# Fitting a minibinder around an exposed tryptophan on Bacteroides alkyl hydroperoxide reductase

This site on Bacteroides alkyl hydroperoxide reductase posed a mixed chemical problem. A loop tryptophan and several nonpolar neighbors offered surface to bury, but among them lay backbone groups and charged side chains, which are costly to take out of water unless they get new partners. All structures and effects reported here came from computational prediction, not measurement.

Target sequence: MVELANYKNKTFVLLDFWASWCMLCLKEIPKMKEVYKKYNEKGLTIIGISLDRVKDSWSEAIRKNNLNVWPQILSSETNEKDEKENNLSYLYNCDAIPFYVLIDEEGKVVAKWEHIGDVQLKELDMLIK

Starting 63-residue minibinder: MILRIRLEFEDGEVEEYLLDTDRNTMYWKNKKGEFTPIDFELGLRSLKRMVADAERVFIEEIQ

Folding the sequences together gives this model.
Amino acid sequence: MVELANYKNKTFVLLDFWASWCMLCLKEIPKMKEVYKKYNEKGLTIIGISLDRVKDSWSEAIRKNNLNVWPQILSSETNEKDEKENNLSYLYNCDAIPFYVLIDEEGKVVAKWEHIGDVQLKELDMLIK
Amino acid sequence: MILRIRLEFEDGEVEEYLLDTDRNTMYWKNKKGEFTPIDFELGLRSLKRMVADAERVFIEEIQ
């Protein structure tokens, strides 16, 4: 069981696994911005987790797509063995991207998605007031 | 063997990858036209999803 108990506000957390080289991931950015706009003030925290191996590719994609709206983490920079959140893709069994993990206010995984669209928004409506 | 893979999407976006099956390495052609390394296993499994969404797929064996 993985819990993100270090978040002080105890919100839902949506982990967004992506990479600059993943066109499908980039195509879902407008929907993710829609999710942010609708749910952020209702208790949803989004964290972008990039699986890029090249930092400049990651940085450029963030700038080009205006992704600095929610926190962004480069997963490769957490690969040191003494890092607590090392290899988040491994912890959540992320084999391919796009991939999403929804974590509730108690730190429990309540959904995993390979896509974000209208079905997923309906699920968010049911879970988040 | 090195395969060059070009995906064309319905919205006009284009992506190119190199897949070296002898070395198990994979590269993505960034927006500057440079091939940069990506994770082989993640890239290959994610490419499968991208191929399913692409409008056209071109595969060329190169040396």

In the starting model, the binder's Y17, W28, I38, L42, S46 and M50 gathered around target W21. The binder's first two strands lay against target M23, while its helix ran along the target loop from D95 to P98. Each mutant was compared with the parent sequence, meaning the best design at that point, and all mutations were in the binder.

## I38V and M50D

I38V with M50D was likely a large setback. In the parent, loop residue I38 touched target W21 and made a backbone hydrogen bond to target R53, while helix residue M50 covered target W21, C22 and L24. The mutant could not be placed reliably. Putting a carboxylate on that nonpolar patch was a plausible cost, though the shorter valine may also have contributed.

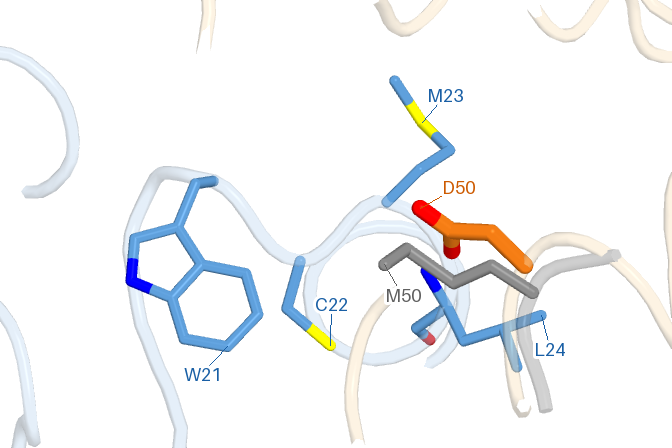
M50D overlaid on the parent's pose near target W21, C22, M23 and L24, with the old side chain gray, the new one orange and target residues blue. These views use one predicted model apiece and draw its polar contacts as dashes; only those that persist from model to model count as bonds in the text.

## F9I and D53L

The F9I/D53L mutant seemed, by prediction, to bind far less strongly than the parent sequence. F9 on the first strand had rested against target M23 and K27, and D53 on the helix had touched target L24 and paired with K27. No dependable pose emerged. Leucine could not keep that salt bridge, and isoleucine lacked the broad aromatic face, so either loss could have mattered.

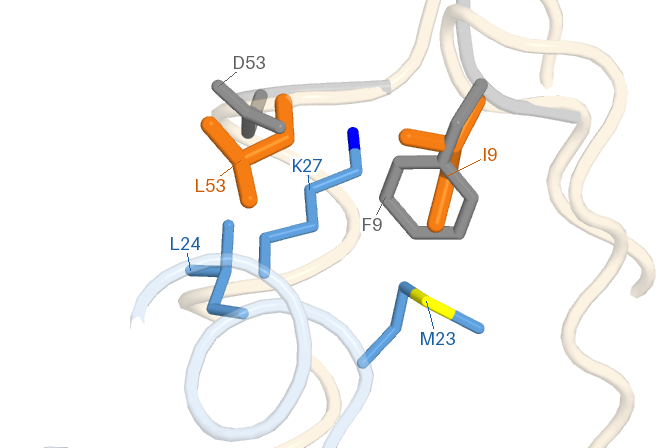
D53L and F9I overlaid on the parent's pose beside target M23, L24 and K27.

## D11W and K31E

Carrying D11W and K31E, the binder was expected to attach less firmly. Both positions sat in loops, D11 grazing target K27 and K31 lying near the like charge of target K64. Glutamate should have eased that repulsion, so trading an acid for a bulky tryptophan near K27 was a reasonable suspect. With the mutant's placement uncertain, the contacts could not settle it.

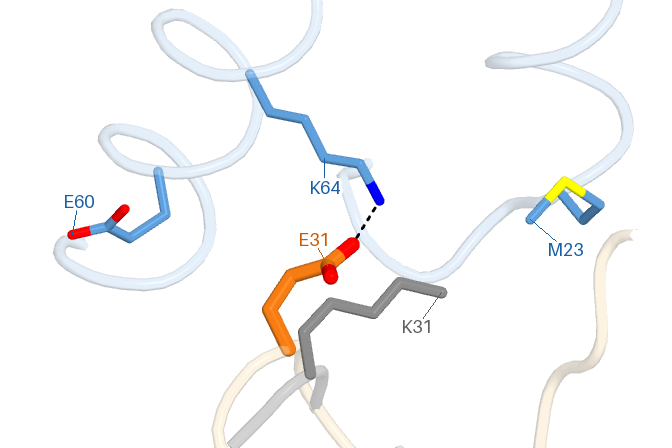
K31E with target M23, E60 and K64.

## P37D and M50I

P37D with M50I was likely a step backward. P37 on the fourth strand had leaned on target V54, and M50 had spanned target W21, C22 and L24. The model found no convincing arrangement for the mutant. Aspartate was probably a poor neighbor for valine, and branched isoleucine, although nonpolar, may have lacked methionine's reach.

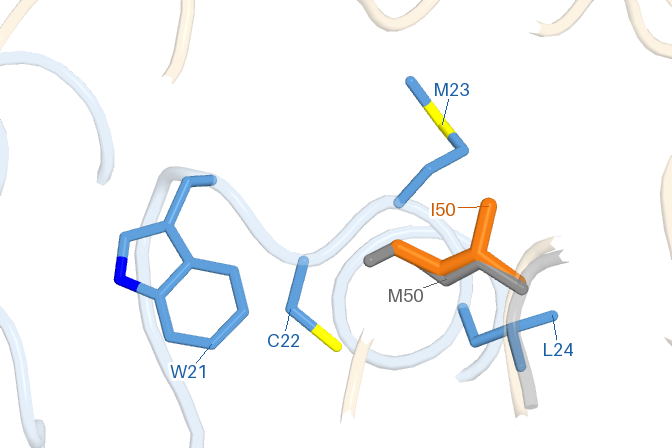
M50I overlaid on the parent's pose with target W21, C22, M23 and L24.

## W28T and G43W

The W28T/G43W mutant appeared in the model to bind less strongly than the parent sequence. W28 on the third strand had covered target S20 and W21, whereas helix residue G43 only brushed W21. The new complex was too uncertain to read. Threonine presumably gave up packing surface, and a tryptophan may not have fitted where glycine had been.

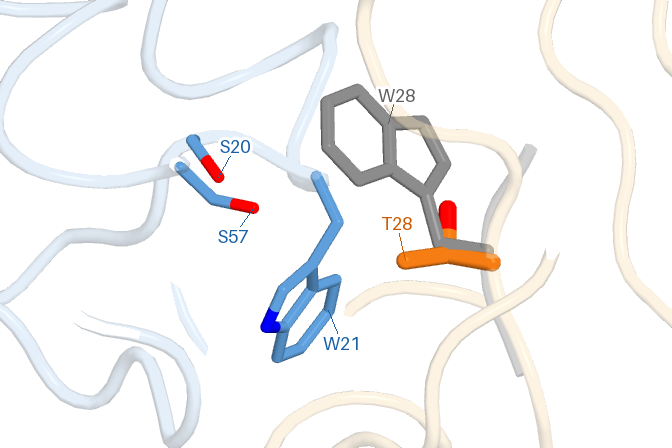
W28T overlaid on the parent's pose near target S20, W21 and S57.

## K31F and I38D

With K31F and I38D, the binder was predicted to hold on less firmly. Phenylalanine removed the positive charge near target K64, but aspartate put a charge where I38 had met the ring of target W21. No reliable pose resulted. Both mutants that altered I38 fared poorly, suggesting that its nonpolar bulk mattered, although neither changed it alone.

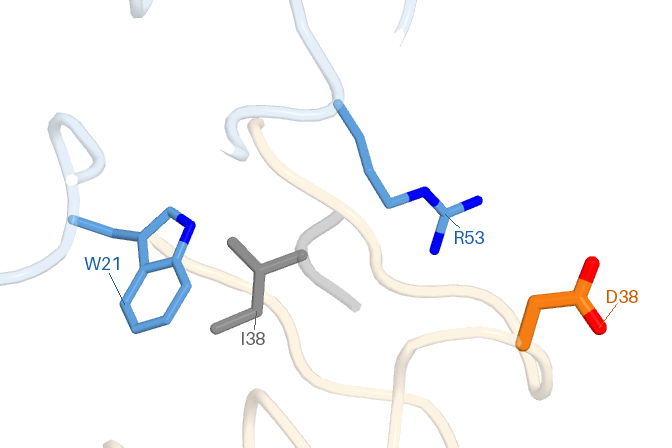
I38D overlaid on the parent's pose beside target W21 and R53.

## R49H and D53I

R49H with D53I was likely a major loss. On the helix, R49 had lain against target A96, hydrogen-bonded to the backbone of target P98 and formed a salt bridge with target E114. D53 had paired with target K27. The mutant had no trustworthy placement, perhaps because histidine was too short and too weakly charged to replace arginine, while isoleucine offered lysine no partner.

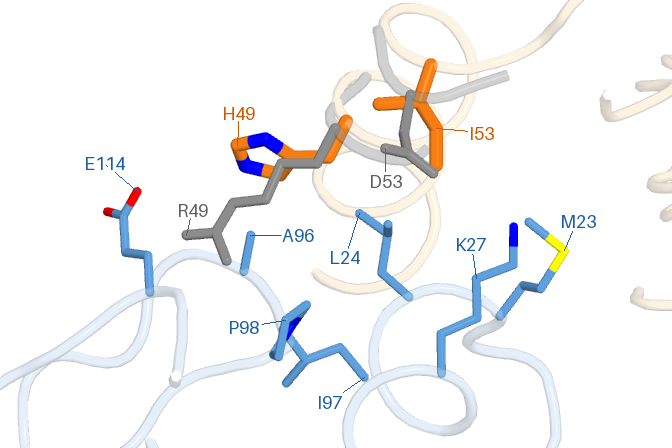
R49H and D53I with target residues including L24, K27, A96, P98 and E114.

## K31S and L42I

The K31S/L42I mutant seemed, by prediction, to bind more strongly than the parent sequence. Where K31 had sat near target K64, S31 hydrogen-bonded to target E60. On the helix, L42 had touched target W21, L51, A96 and I97, whereas I42 rested on target L51 and D95 in this model. Exchanging repulsion for a hydrogen bond was the simpler explanation, but the repacking could also have helped. Both mutations were carried forward.

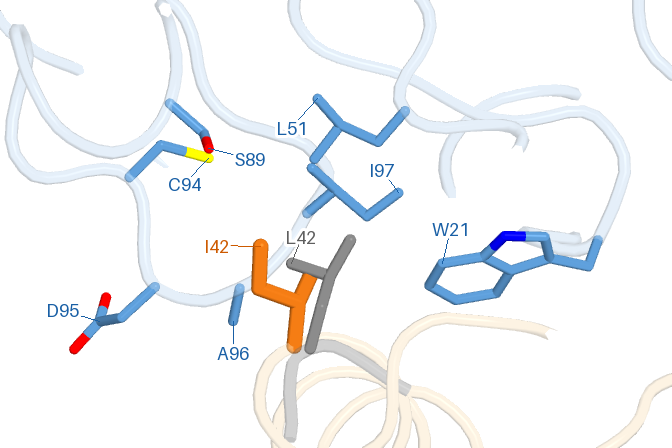
L42I among target residues including W21, L51, D95, A96 and I97.

## E15T and T36V

E15T with T36V was likely an improvement. Position 15 on the second strand still touched target M23, and position 36 on the fourth still touched target V54. Both new residues suit strands and were less polar than those they replaced, which probably fitted these nonpolar partners.

Elsewhere, binder Y17 gained packing against target W21, and binder M50 against target M23. The salt bridge to target K27 passed from binder D53 to D11. Both mutations joined the parent sequence.

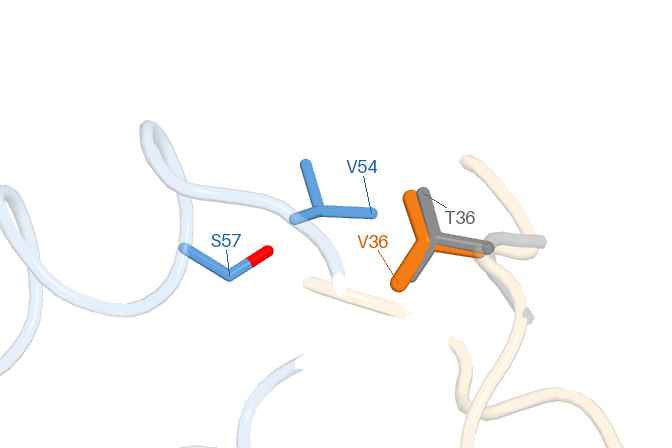
T36V beside target V54 and S57.

## Y17I and W28Y

Carrying Y17I and W28Y, the binder was expected to attach far less firmly. Y17 on the second strand had both packed against target W21 and hydrogen-bonded to its backbone, but I17 made no consistent contact. Y28 kept target W21 and lost S20. Binder T15 and M50 also lost target M23, and I42 lost a contact with W21 that it had in this parent. The two larger aromatics may therefore have helped seat their neighbors.

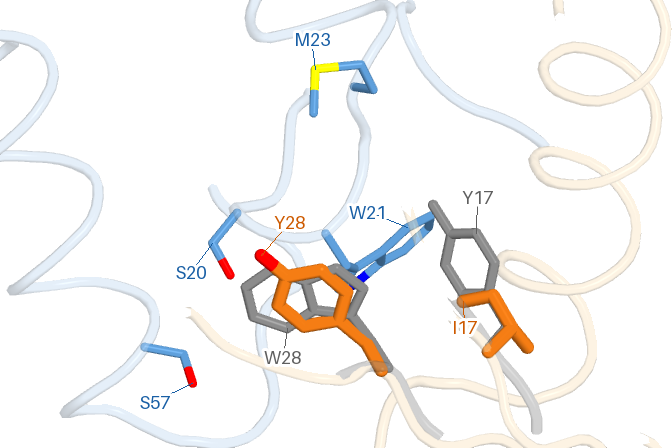
W28Y and Y17I with target S20, W21, M23 and S57.

## E41A and S46T

E41A with S46T, both on the helix, was likely a setback. Position 41 only skimmed target D95 before and after. T46 kept serine's contact with target W21 and its hydrogen bond to the backbone of target I97, and added packing against target C22 and I97. However, binder I42 lost W21. The extra methyl may have nudged the helix, or the glutamate may have mattered indirectly; the contacts gave no clear answer.

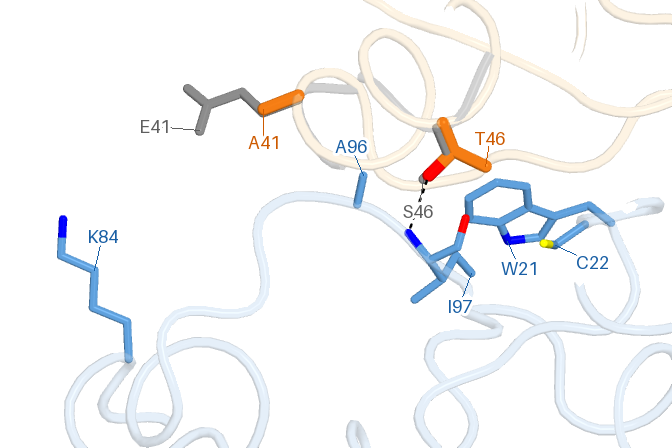
S46T and E41A with target W21, C22, K84, A96 and I97.

## S46V and R49L

The S46V/R49L mutant appeared in the model to bind less strongly than the parent sequence. S46 and R49 had hydrogen-bonded to the target backbone at I97 and P98, with R49 also pairing with target E114. The binder adopted another pose, in which neither new residue held a contact. Nonpolar side chains could not supply those bonds, which had probably helped align the helix.

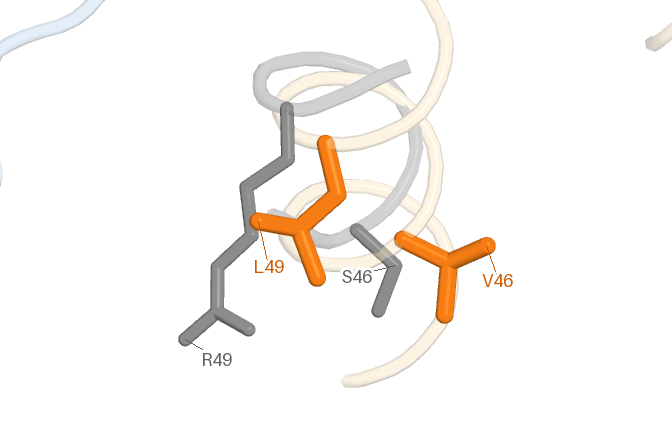
R49L and S46V with the parent overlaid on the mutant's pose and no target residue near enough to draw.

## E13W and S46M

With E13W and S46M, the binder was predicted to hold on much less firmly. E13 on the second strand had touched target M23, and S46 had sat against target W21 while bonding to I97. The binder moved, leaving both replacements without a lasting contact. Methionine lacked the hydroxyl and may have been too large, consistent with every mutant that enlarged S46 faring worse, though W13 could have shared the blame.

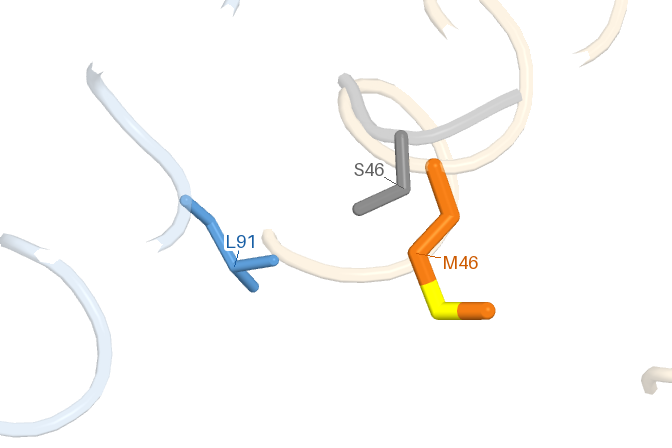
S46M near target L91, with the parent overlaid on the mutant's pose.

## V36M and R45Q

V36M with R45Q was likely a wash. V36 had touched target V54, and helix residue R45 had lain against target D95. In the mutant's altered pose, M36 had no stable partner and Q45 merely grazed target L51. The contacts did not explain why so different an arrangement fared about equally. The parent sequence was retained.

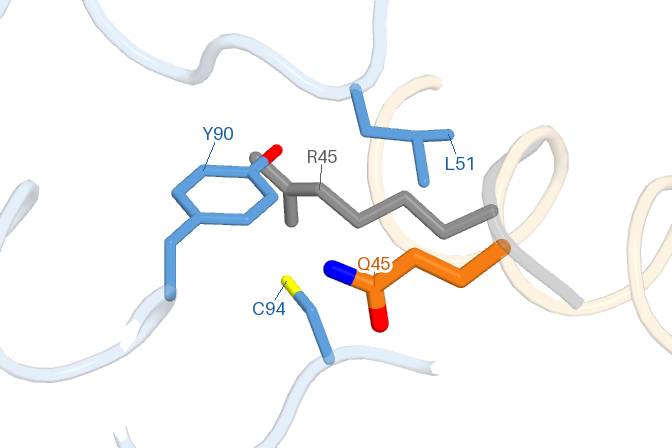
R45Q near target L51, Y90 and C94, with the parent overlaid on the mutant's pose.

## E13D and R45K

The E13D/R45K mutant seemed, by prediction, to bind more strongly than the parent sequence. D13 kept glutamate's contact with target M23 and added packing and a salt bridge with target K27. K45 stayed against target D95, as arginine had, and now formed a salt bridge with it. Both mutations preserved charge, so the shorter side chains probably positioned those charges better. Their contributions were not separated, and both were carried forward.

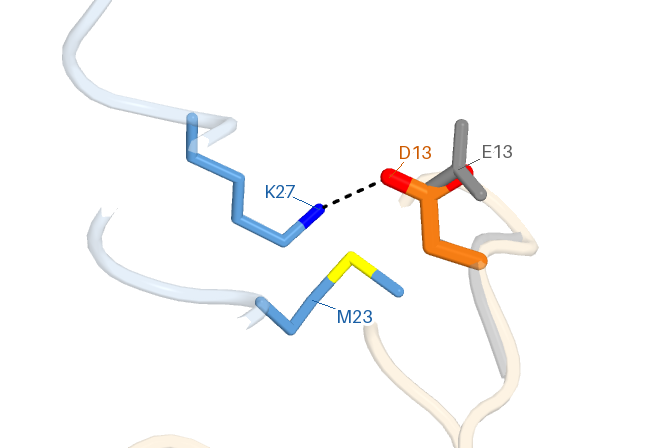
E13D beside target M23 and K27.

## Y17M and I42M

Carrying Y17M and I42M, the binder was expected to attach far less firmly. Y17 had packed against target W21 and bonded to its backbone, while I42 had nestled among target W21, L51, D95 and A96. The mutant could not be positioned with confidence. Methionine could not reproduce tyrosine's hydrogen bond, and its flexibility may have cost a well-defined fit at either position.

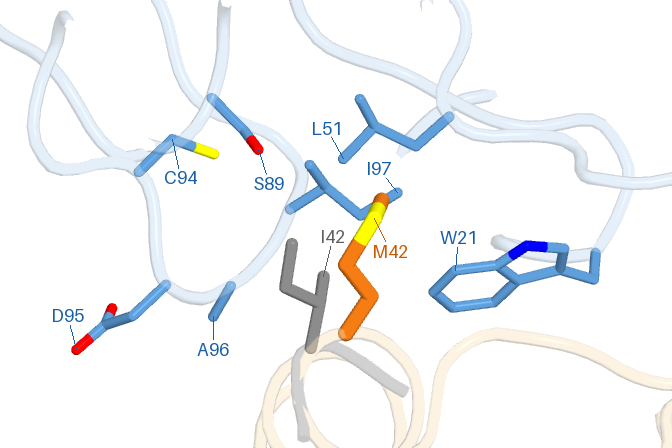
I42M overlaid on the parent's pose among target residues including W21, L51, D95 and A96.

## The combination of E13D, E15T, K31S, T36V, L42I and R45K

The best design in the series carried these six mutations. It was predicted to bind far better than the starting design, and its interface was modelled with confidence.

Final sequence: MILRIRLEFEDGDVTEYLLDTDRNTMYWKNSKGEFVPIDFEIGLKSLKRMVADAERVFIEEIQ

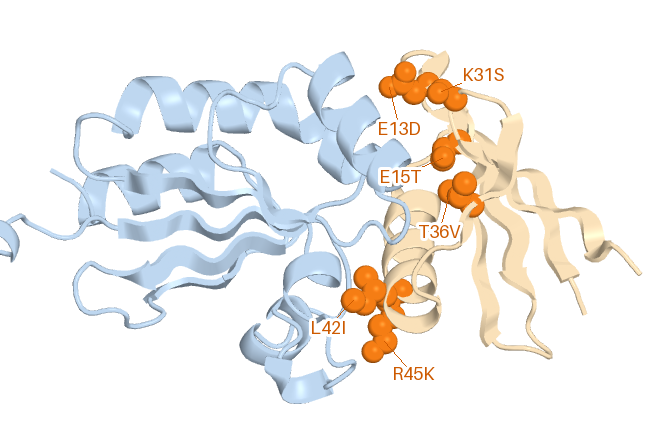
The whole final complex, with the target pale blue, the binder pale orange and side chains that differ from the start as orange spheres.

## What the predictions favored

Because mutations came in pairs, the preferences at individual positions remained inferences. Above all, the predictions favored a close-fitting shell around target W21. The binder supplied aromatics at Y17 and W28, branched nonpolar residues at I38 and I42, and a long nonpolar M50 that also reached target C22, M23 and L24. Within and beside that shell, binder Y17, the small S46 and the long R49 hydrogen-bonded to the target's backbone.

At the rim, the favored side chains matched their local partners. Binder D11 and D13 faced target K27, binder D39 faced target R53, and binder K45 faced target D95. A small, neutral S31 suited target E60 and K64, while uncharged F9 and T15 suited target M23, and V36 and P37 suited the surface near target V54.

The predictions argued against putting acids at binder positions 38 or 50, shrinking the aromatics at 17 and 28, enlarging S46, or giving up the side chains that bonded to the target's backbone.